# Substitutions in an antibody Fv against Nostoc RelE

The starting design is an antibody Fv that sits across the N-terminal strand and a neighbouring helix of RelE, an addiction module toxin from an unclassified Nostoc. Every structure and outcome here is a computed prediction, untested by experiment.

Target sequence: MYKIEFSPKAERAFSKLSELVREKITLKIDNLTFDPRPPGVKKLKGGKNQYRIRVENYRILYTIEDSILLILIVDLGDRKEIYKNM

Starting design: VH: EVQLVESGPALVKPTQTLTLTCSFSGFSLSSDDYAVSWIRQPPGKALEWLALIGGGDEPEYITYSSSLKTRLTISKDTSKSQVVLTMTNMDPVDTATYYCARVSIDKALPLLYFDLWGRGTLVTVSS VL: QPVLTQPPSASGTPGQRVTISCSGSSSKGGVLRVSWYQQVPGTAPKLLIYGNNKRPSGVPDRFSGSKSATSASLAISGLQSEDEADYYCAAFDLRIDGGAVFGGGTKLTVL

Numbering runs sequentially along each chain, without an antibody scheme. Binder residues are marked VH or VL, and unmarked residues belong to RelE.

In CDR-H2, VH P59 rests on L69 and VH Y61 on M1 and K3, while the adjoining VH I62 makes a backbone hydrogen bond to K3. VH I105, VH K107 and VH P110 gather around F34. VL I96 pairs backbone to backbone with I4, and VL L94 lies against D30. Basic VL side chains form salt bridges with E11, E23 and D30.

Each mutant is made from, and compared with, the best design so far: the parent.

## VH G to P at position 55 and L to K at position 109

VH G55 has no steady hold on the target, and VH L109 only grazes L27. Replacing both gives a predicted gain, and this mutant becomes the parent. VH P55 reaches M1, while VH K109 makes no lasting contact. Proline may also stiffen CDR-H2, but the two contributions cannot be separated.

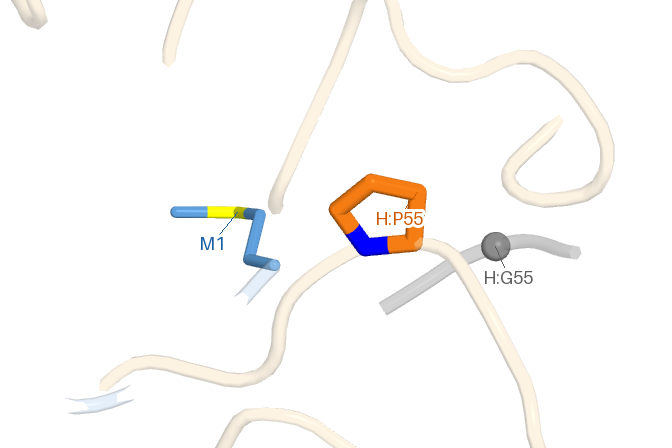
VH G to P at position 55 beside M1, with the old residue gray, the new one orange and the target blue. Only one of the repeated predictions is pictured each time, with dashes for its possible hydrogen bonds; the text counts only contacts that most of the models share.

## VL L to S at position 94 and I to H at position 96

VL L94 touches D30, and VL I96 lies along K3 and E5 while pairing with the I4 backbone. The result is a predicted loss. VL S94 meets I4 and hydrogen bonds to D30, but VL H96 has no steady contact. Losing the strand pairing plausibly outweighs anything the serine adds.

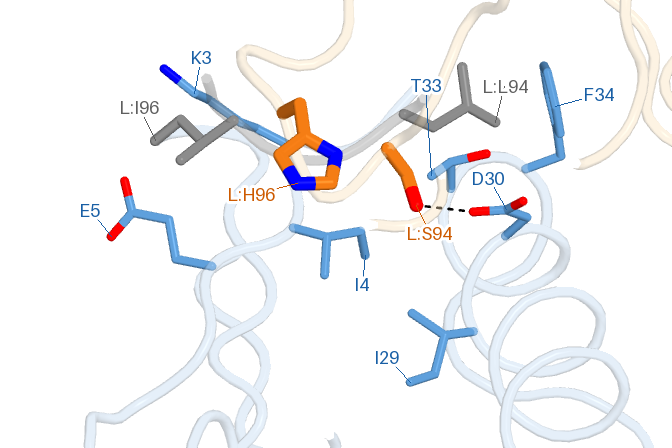
VL L to S at position 94 and I to H at position 96, with K3, I4, E5 and D30.

## VH Y to R at position 61 and VL L to W at position 32

In the parent, VH Y61 covers M1, Y2 and K3, whereas VL L32 has no regular partner. This pair brings a predicted loss. VH R61 keeps only M1, and VL W32 finds nothing to hold. A flexible, charged side chain probably covers the target's N-terminus less well than a ring.

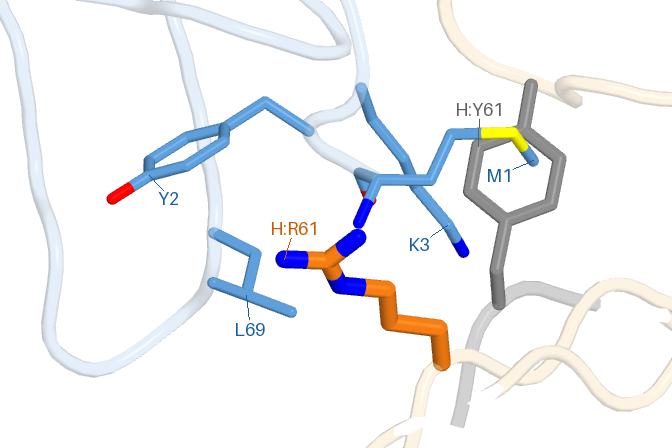
VH Y to R at position 61, with M1, Y2, K3 and L69.

## VH E to D at position 60

VH E60, in CDR-H2, makes no consistent contact with RelE. Shortening it by one methylene yields a predicted gain, and the substitution is carried forward. VH D60 is equally unengaged, so the contacts do not explain the result.

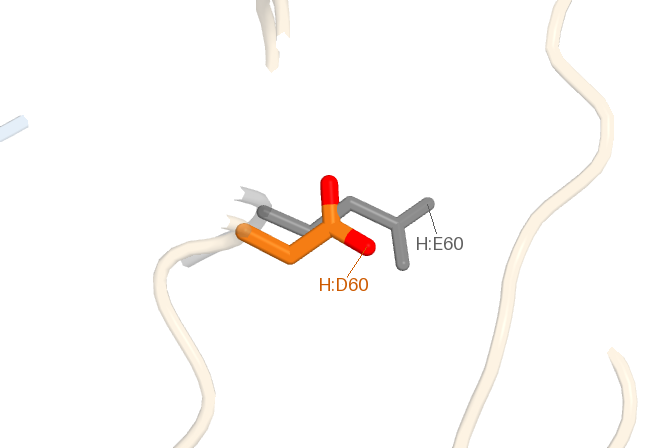
VH E to D at position 60, with no target residue near enough to draw.

## VL G to P at position 29

VL G29 began with a backbone hydrogen bond to T26 but has no steady contact in the current parent. Proline produces a predicted gain and is kept. The pose shifts, and VL P29 nestles among F6, F14, T26 and I29. VL G30 gains a backbone hydrogen bond to D30, VH Y61 reaches L69 and VH L112 meets M1. Covering this largely nonpolar patch seems to more than repay the lost salt bridge between VL R33 and D30.

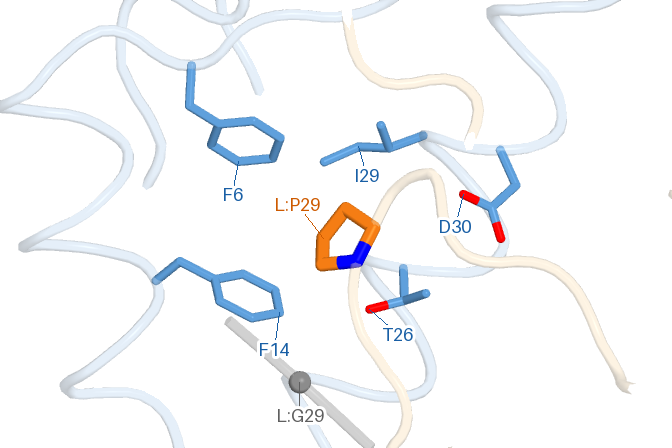
VL G to P at position 29, with F6, F14, T26 and I29, the old binder overlaid on the new pose.

## VH Y to H at position 61 and K to D at position 109

VH Y61 now spans M1, Y2, K3 and L69, and VH K109 brushes L27 and N31. The predicted loss is large. No reliable pose emerges, so there are no contacts to interpret. The smaller, more polar ring could be responsible, as could an acid placed near the helix bearing D30.

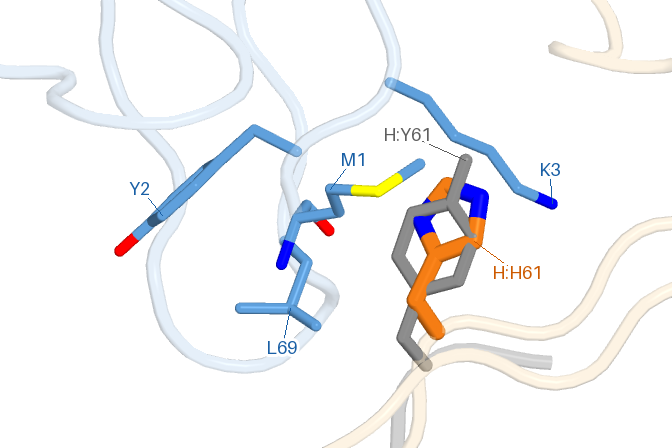
VH Y to H at position 61, with M1, Y2, K3 and L69.

## VL V to I at position 31

VL V31 makes only glancing contact with D30. Adding one carbon leads to a predicted loss. VL I31 has no stable partner, and the pose moves, separating VH Y61 from L69, VH L112 from M1 and VL P29 from I29. The cost probably lies in that rearrangement.

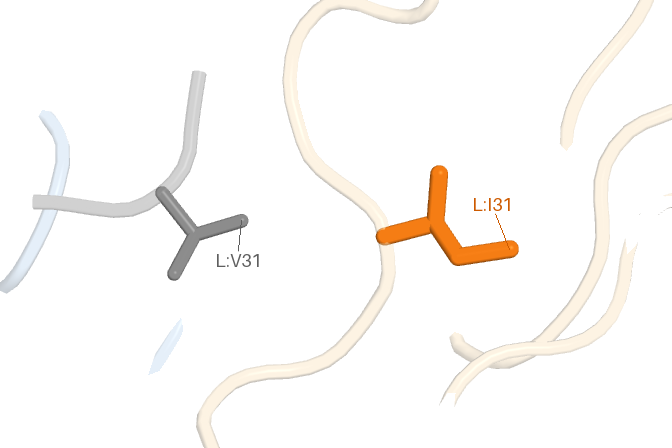
VL V to I at position 31, the old binder overlaid on the new pose, with no target residue near enough to draw.

## VH L to V at position 29

VH L29 sits in CDR-H1 without a steady target contact. Valine here causes a large predicted loss. It does not engage RelE either, yet VH P59 and VH Y61 both leave L69, and VH L112 leaves M1. The leucine may support the VH loops from within, which would explain an effect at a distance.

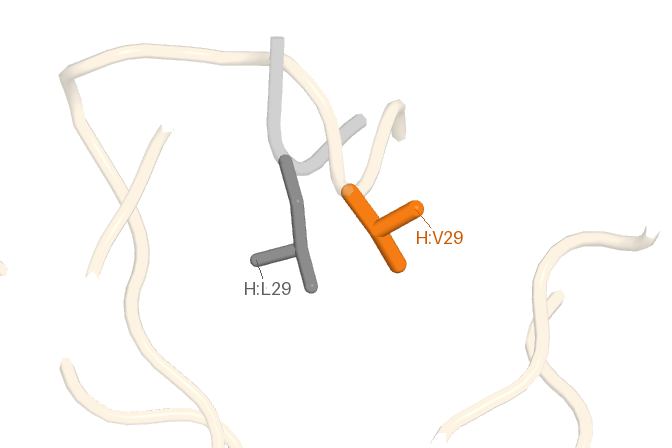
VH L to V at position 29, the old binder overlaid on the new pose, with no target residue within drawing range.

## VH Y to R at position 61 and I to L at position 105

VH Y61 contacts M1, Y2, K3 and L69, while VH I105 bridges M1 and F34. A large predicted loss follows. VH R61 retains only L69 and VH L105 only F34, and the bond from VH I62 to K3 disappears. Both substitutions appear to loosen the VH grip on the N-terminus.

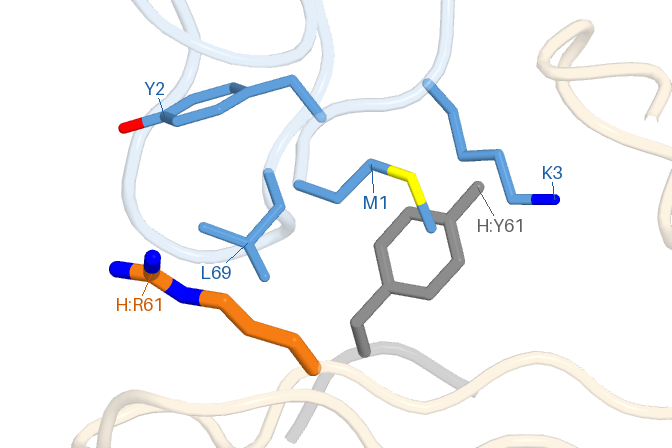
VH Y to R at position 61, beside M1, Y2, K3 and L69.

## VH Y to F at position 61 and VL L to F at position 94

VH Y61 has the same partners, and VL L94 now pairs with the I4 backbone while leaning on T33 and F34. The two phenylalanines give a large predicted loss. All those contacts survive, and VL F94 adds M1, so the contacts offer no explanation. The missing hydroxyl or the added bulk in CDR-L3 might matter.

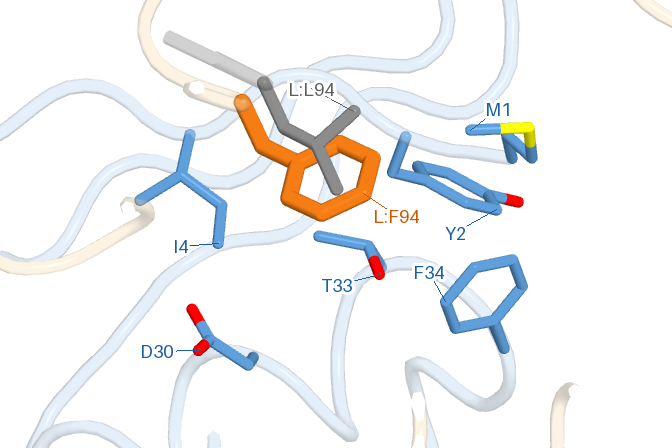
VL L to F at position 94, with M1, I4, T33 and F34.

## VL I to Y at position 96

VL I96 pairs with the I4 backbone and touches E5 and L70. With tyrosine, the design suffers a large predicted loss. VL Y96 meets E5, F6 and E11 and hydrogen bonds to E11, but gives up the pairing. The pose shifts, taking VL P29 off F6 and VH Y61 off L69. Accommodating the ring apparently displaces the Fv.

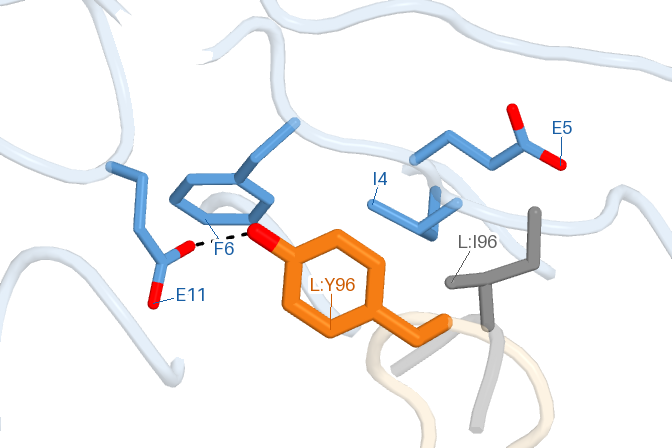
VL I to Y at position 96, with I4, E5, F6 and E11, the old binder overlaid on the new pose.

## VH K to L at position 109 and VL I to V at position 96

VH K109 skims L27 and N31, and VL I96 holds I4, E5 and L70. Together the substitutions make a predicted gain, giving a new parent. The restored VH L109 just grazes L27, while VL V96 releases L70 but keeps E5 and the I4 pairing. Valine's β-branching suits a strand, though either substitution could account for the gain.

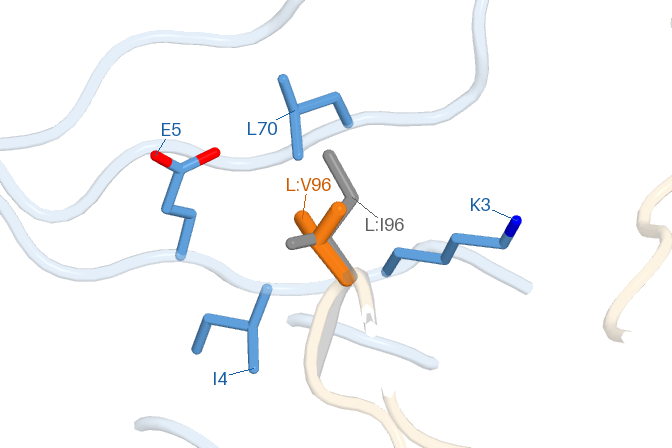
VL I to V at position 96, with K3, I4, E5 and L70.

## VH Y to L at position 61

VH Y61, still against M1, Y2, K3 and L69, is here replaced on its own. The outcome is a predicted loss. VH L61 keeps the other partners but misses Y2, and VH I62 loses its bond to K3. Hydrophobicity alone seems insufficient, and tyrosine's shape may help seat the adjoining backbone.

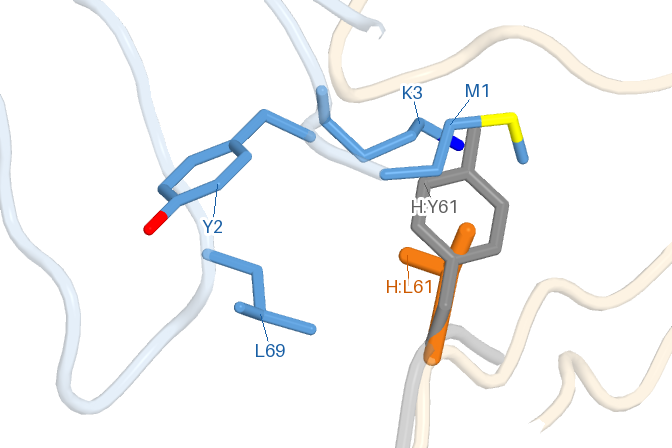
VH Y to L at position 61, with M1, Y2, K3 and L69.

## VH P to R at position 59 and VL L to Y at position 94

VH P59 rests on S67 and L69, and VL L94 engages I4, T33 and F34. This mutant shows a large predicted loss. VH R59 trades its packing for a hydrogen bond to the S67 backbone. VL Y94 keeps I4 and T33 but exchanges F34 for D30, and VL P29 slips off T26 and I29. Poorer nonpolar packing is the likely cost.

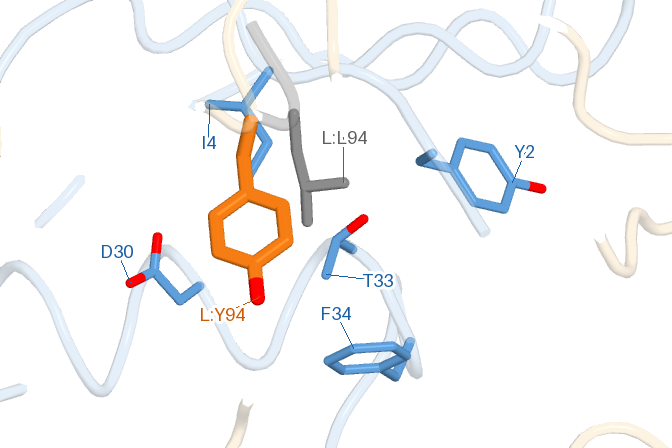
VL L to Y at position 94, with I4, D30, T33 and F34.

## VH P to F at position 59 and L to V at position 109

VH P59 again starts on S67 and L69, with VH L109 at the fringe of L27. The pair incurs a large predicted loss. VH F59 keeps both partners and VH V109 brushes L27 and N31, so the contacts reveal little. Proline's restraint of the loop may be what is missed.

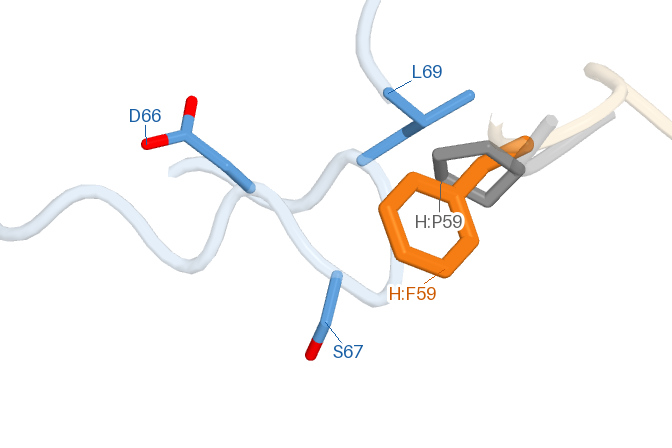
VH P to F at position 59, with D66, S67 and L69.

## VH L to Y at position 112 and VL R to Y at position 95

VH L112 lies against M1 and F34, and VL R95 against I4. Two tyrosines result in a large predicted loss. VH Y112 only skims M1, T33 and F34, whereas VL Y95 adds F6 and a hydrogen bond to D30. Salt bridges to E11 and D30 return in a shifted pose, but apparently cannot offset packing lost at S67, L69 and T26.

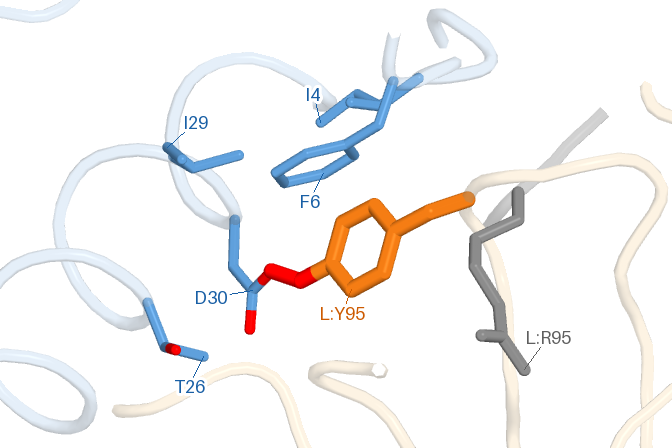
VL R to Y at position 95, with I4, F6 and D30, the old binder overlaid on the new pose.

## VH Y to S at position 61 and P to I at position 110

VH Y61 covers the N-terminus and L69, while VH P110 sits on D30, N31 and F34. Here the prediction is a large loss. VH S61 touches only M1, hydrogen bonding to its backbone. VH I110 adds L27, but VL P29 leaves T26 and I29, and VL G30 releases D30. Both the missing ring and the disturbed CDR-L1 may contribute.

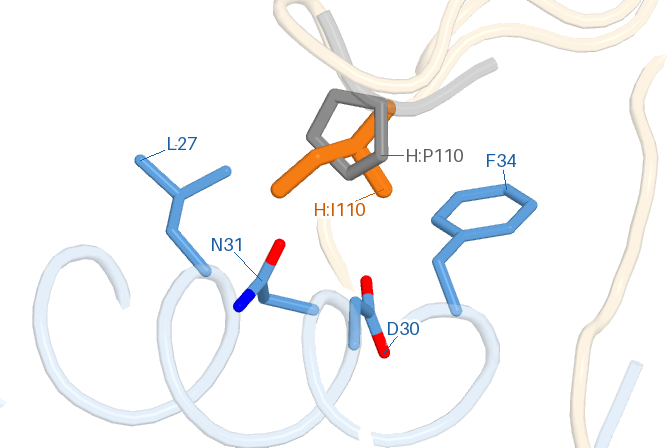
VH P to I at position 110, with L27, D30, N31 and F34.

## The final design and what RelE asks of a binder

The best design is the last parent, a large predicted gain over the start. It carries VH G to P at position 55, VH E to D at position 60, VL G to P at position 29 and VL I to V at position 96. VH position 109 is leucine again.

Final design: VH: EVQLVESGPALVKPTQTLTLTCSFSGFSLSSDDYAVSWIRQPPGKALEWLALIGPGDEPDYITYSSSLKTRLTISKDTSKSQVVLTMTNMDPVDTATYYCARVSIDKALPLLYFDLWGRGTLVTVSS VL: QPVLTQPPSASGTPGQRVTISCSGSSSKPGVLRVSWYQQVPGTAPKLLIYGNNKRPSGVPDRFSGSKSATSASLAISGLQSEDEADYYCAAFDLRVDGGAVFGGGTKLTVL

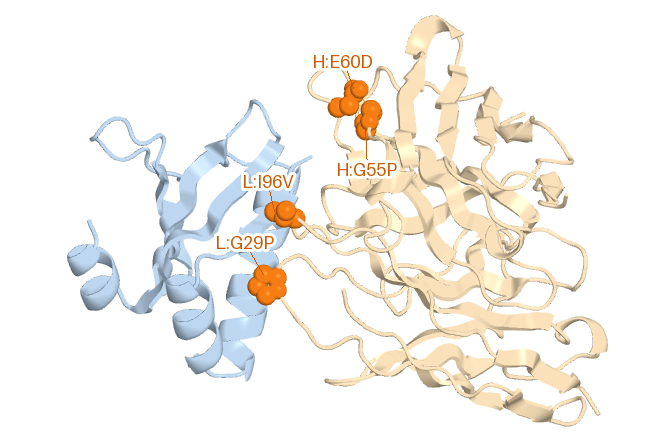
The final complex, with RelE pale blue, the Fv pale orange and side chains that differ from the start as orange spheres.

The predictions favor backbone hydrogen bonds to the N-terminal strand, surrounded by closely fitted nonpolar side chains. VL L94 and VL V96 pair with I4, and VH I62 bonds to K3. VL position 96 does best with a compact, β-branched residue, and VL position 29 with a proline against F6, F14, T26 and I29.

In VH, the favored residues are tyrosine at position 61, spanning M1 to K3 and L69, and proline at position 59. VH I105, VH P110 and VH L112 provide aliphatic cover for F34. Support for these three, VH P59 and VL L94 is less direct, since each changes only in double mutants.

The predictions argue against replacing VH Y61, putting aromatic rings at VL positions 94 to 96, or accepting salt bridges at the expense of packing. They also caution against treating residues with little target contact as free to vary, since conservative substitutions at VH L29 and VL V31 unsettle the modelled interface elsewhere.